Side-chain substitutions in a minibinder against a Spirulina response regulator

This site posed a problem of mixed chemistry: a binder had to cover exposed hydrocarbon on a helix and a neighbouring loop while accommodating charged groups at the edges. The target was a response regulator from Spirulina, possibly a single domain of it, and the binder had 65 residues. All structures and outcomes described here were computed, and none was measured.

Target sequence: MKRRILLIDDDADVRSVVKLCLEMSQDWFVQAASSGMEGCAIAAHHPFDAILLDVMMPDLDGIATLERLRQQPQTQTVPVIFLTAKDPTEYEVFQGYDVQGVLSKLIEPLQFAAQVATLLDWPL

Starting binder sequence: PRDDEDEELLERFLRFLERNREARRRNPAFSADVDRRIGELYDLLEEYLRARGAEELAARLARER

Co-folded model of the target and the binder:
Amino acid sequence: MKRRILLIDDDADVRSVVKLCLEMSQDWFVQAASSGMEGCAIAAHHPFDAILLDVMMPDLDGIATLERLRQQPQTQTVPVIFLTAKDPTEYEVFQGYDVQGVLSKLIEPLQFAAQVATLLDWPL
Amino acid sequence: PRDDEDEELLERFLRFLERNREARRRNPAFSADVDRRIGELYDLLEEYLRARGAEELAARLARER
């Protein structure tokens, strides 16, 4: 029952801390990608149970990355959770996208595993 | 190379902590238990570093708390 998570974020500091928090909190495998294009390429060739996707990235941003993921057969139905540096009071801008929720990448890193599990209805 | 990776992780962690502190300042609704949460982040990284055998970096982290 080891979950496989793809973390797509161009910020090396956030990427390192989020991966650490998730893997130390739960028996999950986290593979990280530093861009939307890299993330899509990895996900096309490996199965994942969920994708944590940074919204604000240069080149291919998170919304464009989500659209591309939904066009790929292996990721069409993989749940996606947006990561943002925005304050939770600003999350309504993400309503209507095909994601399971939105998490702050800066405020609650130790709660990431619990928050991910809650959004995806996974047992802890 | 392994020592370089662990040192880089420590530096990224410290930079992240400063950004986290600033983000919480801007949103006081998340300020409850701030000291406990910061302590827990330090505990997590220290545990990780010791598990990897990076004892000097773990000791440095503990001194900087």

In the starting model, binder helix 1 lay along target D11 to V17 and reached the loop at L106 to P109. Helix 2 covered target L20, C21, M24 and E108 to L110. Each step modified the best design so far, called the template, and was compared with it. All substitutions were in the binder.

Step 1. R to S at position 15 was paired with N to V at position 20. R15 had formed a salt bridge with target D13, and N20 had hydrogen-bonded to the backbone of target L106 and I107. With both introduced, predicted binding was looser. No reliable pose emerged. Losing either polar link could have been responsible.

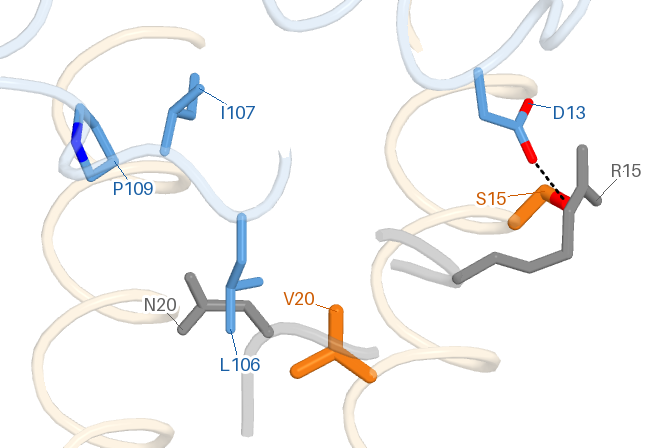
Substitutions R15S and N20V near target D13, L106, I107 and P109, with old side chains gray, new ones orange and target residues blue. Throughout, dashed lines are the polar contacts of just the one model drawn; only those that persist from model to model count as bonds in the text.

Step 2. F to L at position 13 replaced a ring that only grazed target V17. Binding was expected to decrease sharply relative to the template. The variant could not be placed with confidence, and so marginal a contact did not explain the loss.

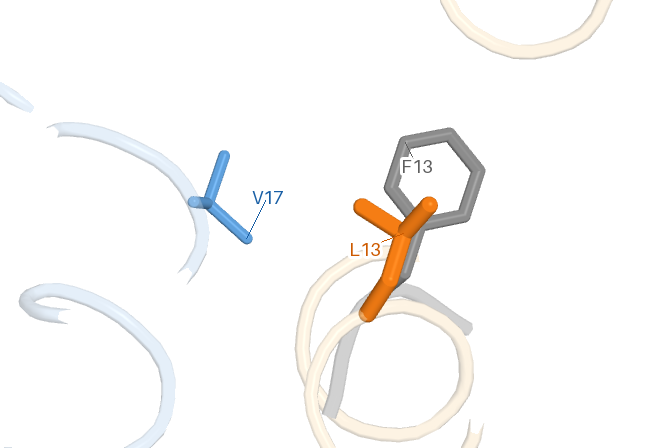
Substitution F13L beside target V17.

Step 3. L to E at position 41 replaced a side chain resting on target P109 and L110. The predicted verdict was a loss. Glutamate kept only the P109 contact, although helix 1 gained contacts elsewhere. Placing a carboxylate against nonpolar surface probably cost hydration without supplying a partner for the charge.

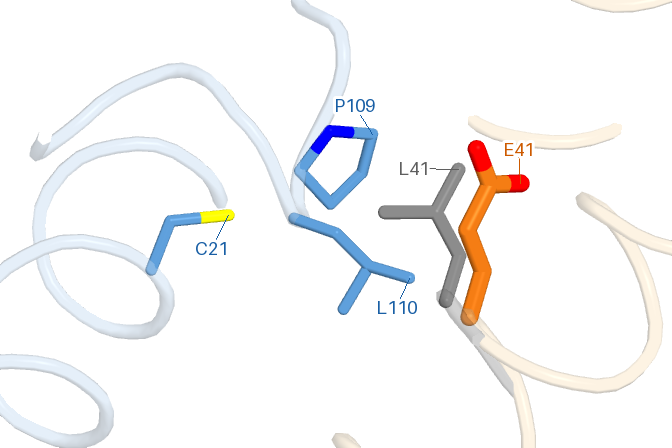
Substitution L41E near target C21, P109 and L110.

Step 4. F to V at position 13 again altered the residue grazing target V17. Predicted binding was much tighter, and this variant became the template. Valine only brushed target V17 and L20. Elsewhere, binder R36 gained a salt bridge with target E108, binder R37 and E40 reached target P109, and binder L44 left target L20 and M24. The smaller side chain may have let the helices settle differently, though the contacts did not show why leucine fared so much worse.

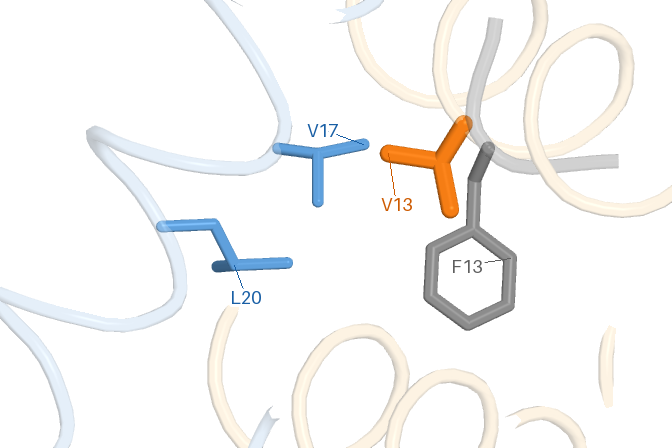
Substitution F13V beside target V17 and L20.

Step 5. R to E at position 37 accompanied E to Q at position 40. R37 had lain against target E108 and P109, and E40 against P109 and L110, close to the like charge of E108. Binding was expected to decrease. Q40 kept its packing, but E37 now brought a negative charge near target E108, and binder R36 lost its salt bridge there. Repulsion was a plausible cause, although neither substitution was tested alone.

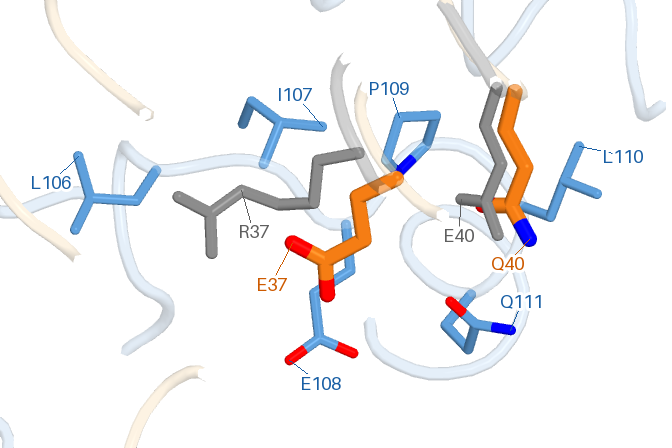
Substitutions R37E and E40Q beside target L106 to Q111.

Step 6. E to L at position 40 replaced the acid lying on target P109 and L110, near E108. The computed result was a loss. Leucine touched the same two residues, while binder L44 moved from them to target L20 and M24. That rearrangement may have outweighed any relief from charge repulsion.

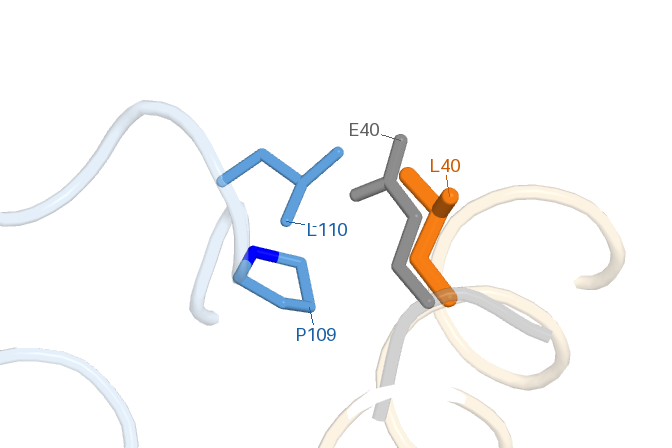
Substitution E40L beside target P109 and L110.

Step 7. R to F at position 12 replaced an arginine that contacted target A12, D13 and S16 and hydrogen-bonded to S16, with the like-charged target R15 nearby. The prediction was much looser binding. The model found no dependable pose. A phenyl ring cannot donate that hydrogen bond and probably suited this polar edge poorly.

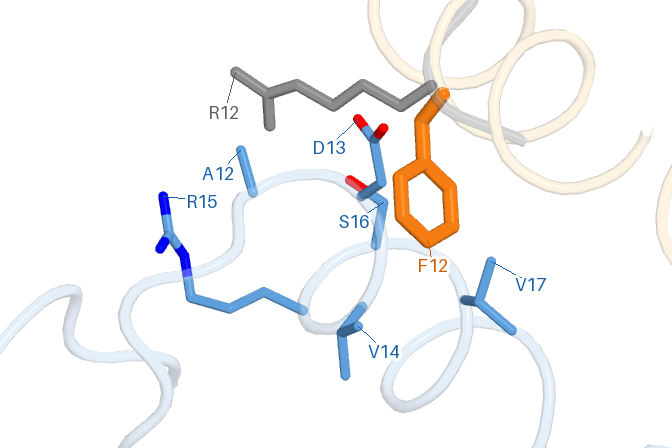
Substitution R12F, laid onto the earlier design's pose, near target A12 to V17.

Step 8. R to W at position 37 was combined with Y to H at position 48. R37 had touched target E108 and P109, and Y48 had covered target L20 and M24. Binding was expected to increase, and both substitutions entered the template. Each new residue kept its predecessor's partners. Binder E40 gained a hydrogen bond to the backbone of target L110, while binder L9 left target S16 and the R36 salt bridge disappeared. A better fit along the loop was possible, but neither substitution could be credited alone.

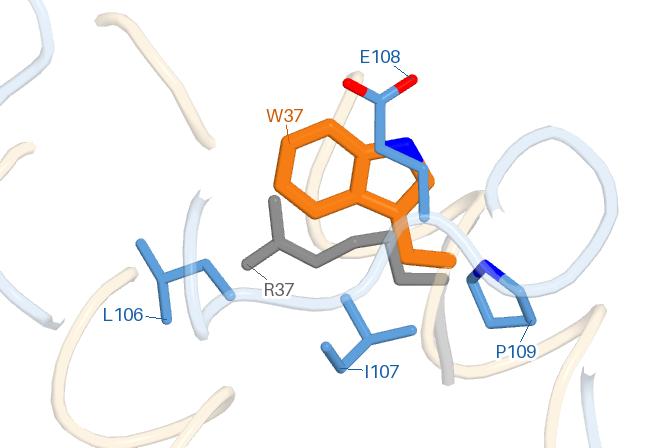
Substitution R37W beside target L106 to P109.

Step 9. E to D at position 40 shortened the residue that lay on target P109 and L110 and hydrogen-bonded to the L110 backbone. The predicted effect was neutral, so E40 stayed. Aspartate kept the packing without the hydrogen bond, suggesting that this bond contributed little.

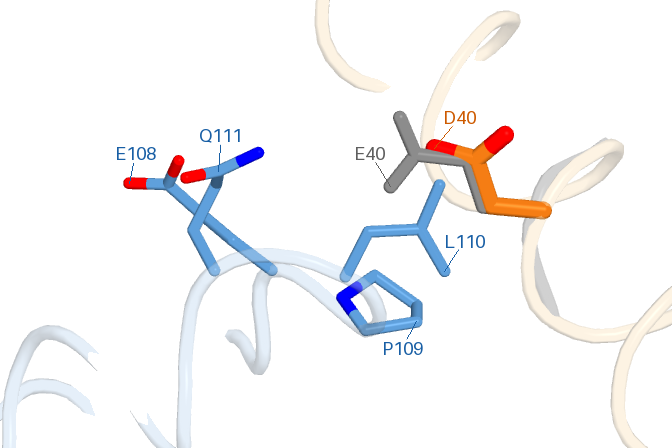
Substitution E40D beside target E108 to Q111.

Step 10. F to L at position 16 was paired with L to F at position 41. In this template, F16 touched target V17 and I107, and L41 touched target V17 and P109. Modelled binding became much looser. L16 exchanged I107 for V14, while F41 added target C21 and I107. Binder L45 lost target L20, and binder E40 lost its hydrogen bond. Moving the ring between helices may have disturbed their fit, despite the wider reach of F41.

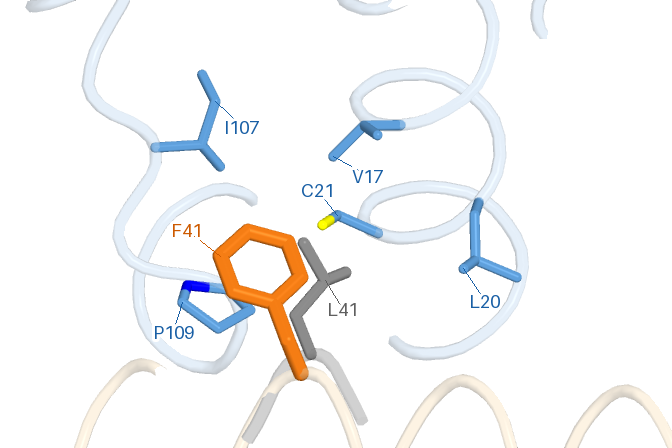
Substitution L41F among target V17, L20, C21, I107 and P109.

Step 11. L to Y at position 44 replaced a leucine set against target C21, P109 and L110. Binding was expected to fall far below that of the template. Tyrosine touched only target M24 and L110. Binder F16 lost target I107, and binder E40 lost both target P109 and its hydrogen bond. The ring was probably too bulky for the space between the target's helix and loop.

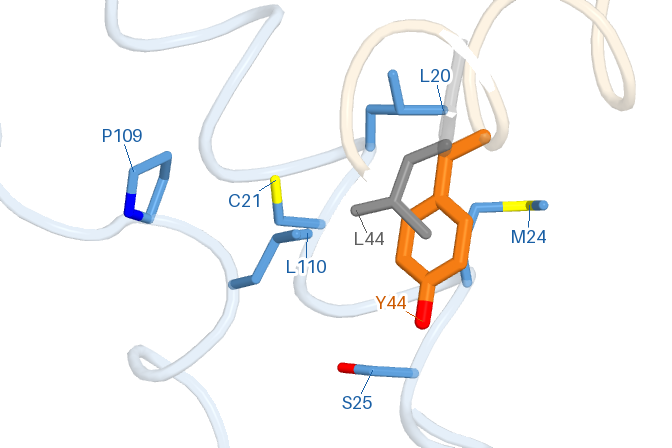
Substitution L44Y near target L20, C21, M24, S25, P109 and L110.

Step 12. R to I at position 12 changed the residue contacting target A12, D13 and S16, with its hydrogen bond to S16. The predicted verdict was a large loss. Isoleucine touched D13 and S16 but lost A12 and the hydrogen bond, and binder R15 and F16 also lost packing. Together with step 7, this suggested that the position needed a long, polar side chain.

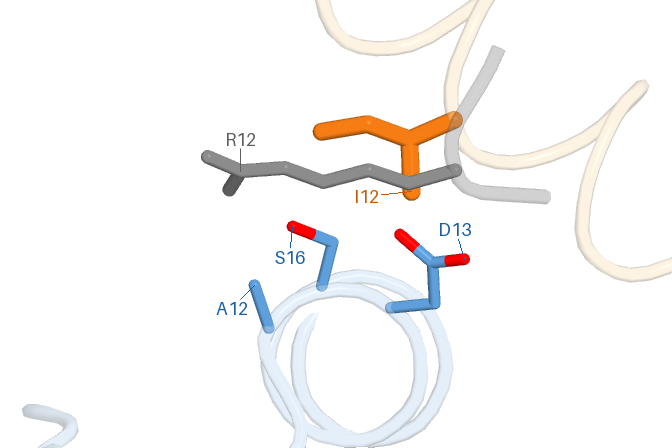
Substitution R12I beside target A12, D13 and S16.

Step 13. W to N at position 37 replaced the indole resting on target E108 and P109. Predicted binding held steady, and W37 was retained. Asparagine reached both residues, so a large ring appeared unnecessary here. The gain in step 8 may therefore have come from removing arginine, from H48, or from both.

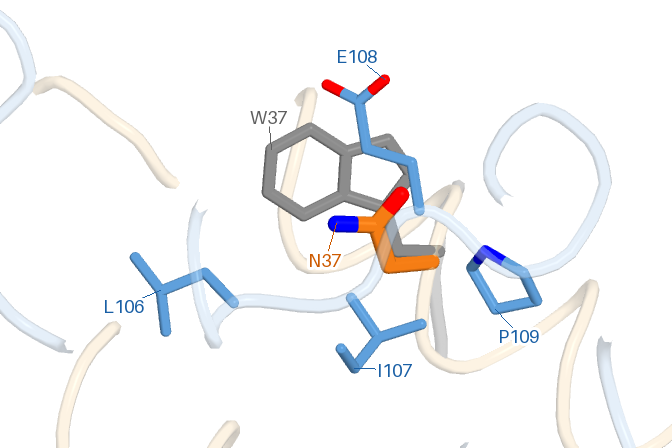
Substitution W37N beside target L106 to P109.

Step 14. R to K at position 15 altered the residue that lay against target D13 and formed a salt bridge with it. Binding was expected to stay level with the template, which kept R15. Lysine retained only the packing. Binder R12 took over the bridge and gave up its hydrogen bond to target S16, an exchange that may have compensated.

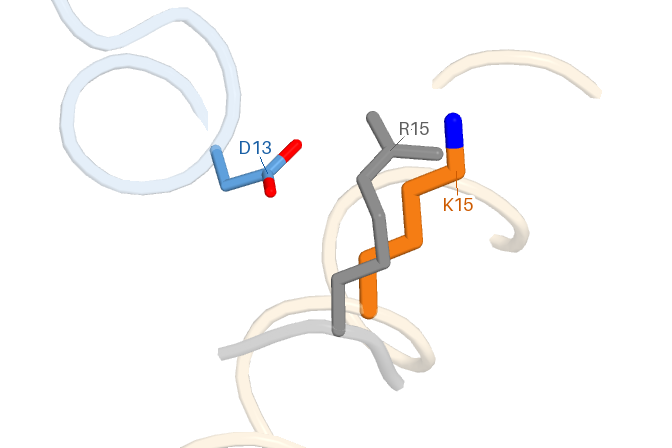
Substitution R15K beside target D13.

Step 15. F to Y at position 16 added a hydroxyl to the ring touching target V17 and I107. The computed result was a gain, and Y16 joined the template. Tyrosine kept both contacts, added target D13 and V14, and hydrogen-bonded to the backbone of target K105 and I107. Binder A23 and W37 also reached target L106. The hydroxyl probably satisfied exposed backbone groups while the ring preserved nonpolar packing.

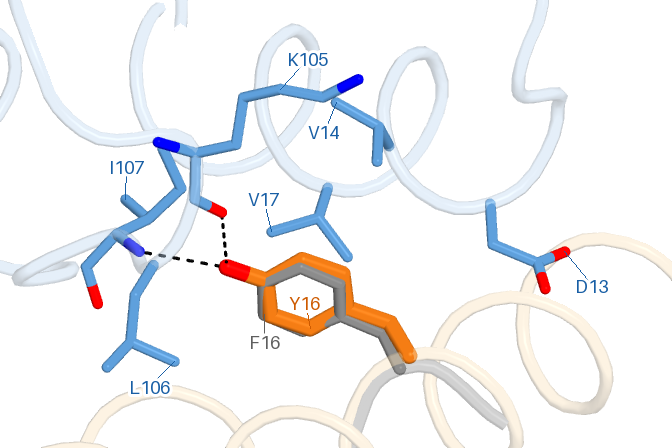
Substitution F16Y among target D13, V14, V17 and K105 to I107.

Step 16. R to Y at position 19 replaced an arginine that formed a salt bridge with target D11 but sat near the positive charge of target K105. Predicted binding was unchanged, and R19 stayed. Tyrosine hydrogen-bonded to D11 and touched target V14. These contacts, with the removal of the like charge, may have balanced the lost bridge.

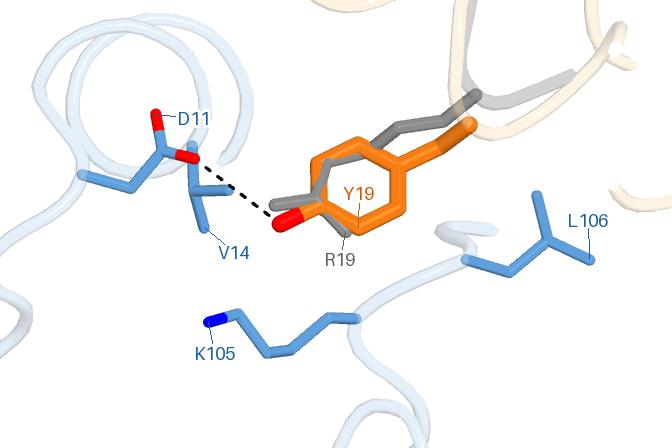
Substitution R19Y near target D11, V14, K105 and L106.

Step 17. Y to N at position 16 accompanied E to M at position 40. Y16 had contacted target D13, V14, V17 and I107 and bonded to the K105 and I107 backbone, while E40 had lain on target P109 and L110 and bonded to the L110 backbone. Binding was expected to decrease sharply. No trustworthy pose was obtained. Loss of the tyrosine was a plausible cause, but the step 6 result suggested that a nonpolar residue at position 40 could also have contributed.

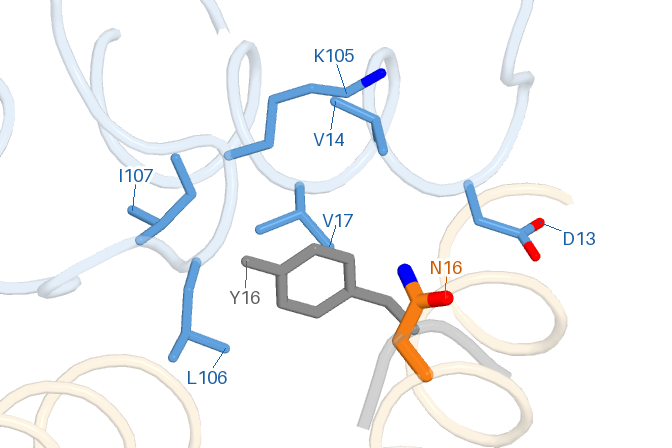
Substitution Y16N, laid onto the earlier design's pose, near target D13, V14, V17 and K105 to I107.

The best design was the step 15 variant, carrying F13V, F16Y, R37W and Y48H. It was predicted to bind far better than the starting design, and its interface was modelled with confidence.

Final binder sequence: PRDDEDEELLERVLRYLERNREARRRNPAFSADVDRWIGELYDLLEEHLRARGAEELAARLARER

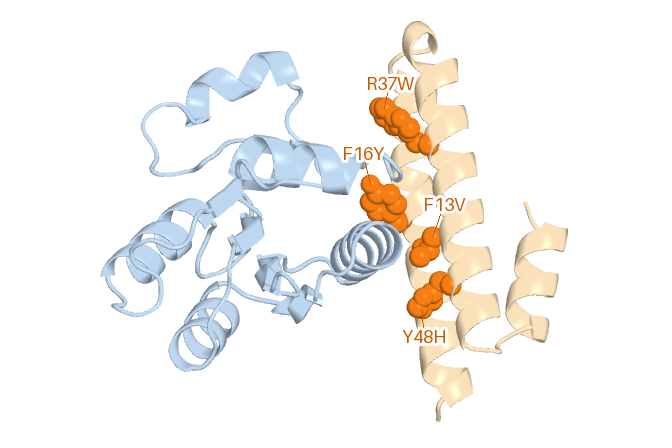
The final complex, with the target pale blue, the binder pale orange and side chains that differ from the start shown as orange spheres.

The predictions favored a closely fitted nonpolar centre with polar edges. On binder helix 1, they preferred tyrosine at position 16, covering target V14, V17 and I107 while bonding to the loop backbone, and valine over phenylalanine or leucine at position 13. Arginine at position 12 suited target D13 and S16. Position 15 accepted either arginine or lysine beside target D13, and position 19 accepted arginine or tyrosine as a partner for target D11.

On binder helix 2, the predictions favored keeping leucines at positions 41 and 44 against target V17, C21, P109 and L110, with binder L45, E47 and H48 covering target L20 and M24. Position 40 accepted either acid, and position 37 either tryptophan or asparagine. The substitutions to avoid were hydrophobic residues at positions 12 and 40, glutamate at 41 and a bulky tyrosine at 44. Evidence from paired substitutions also argued, less firmly, against removing the ring at position 16 or placing an acid at position 37 beside target E108.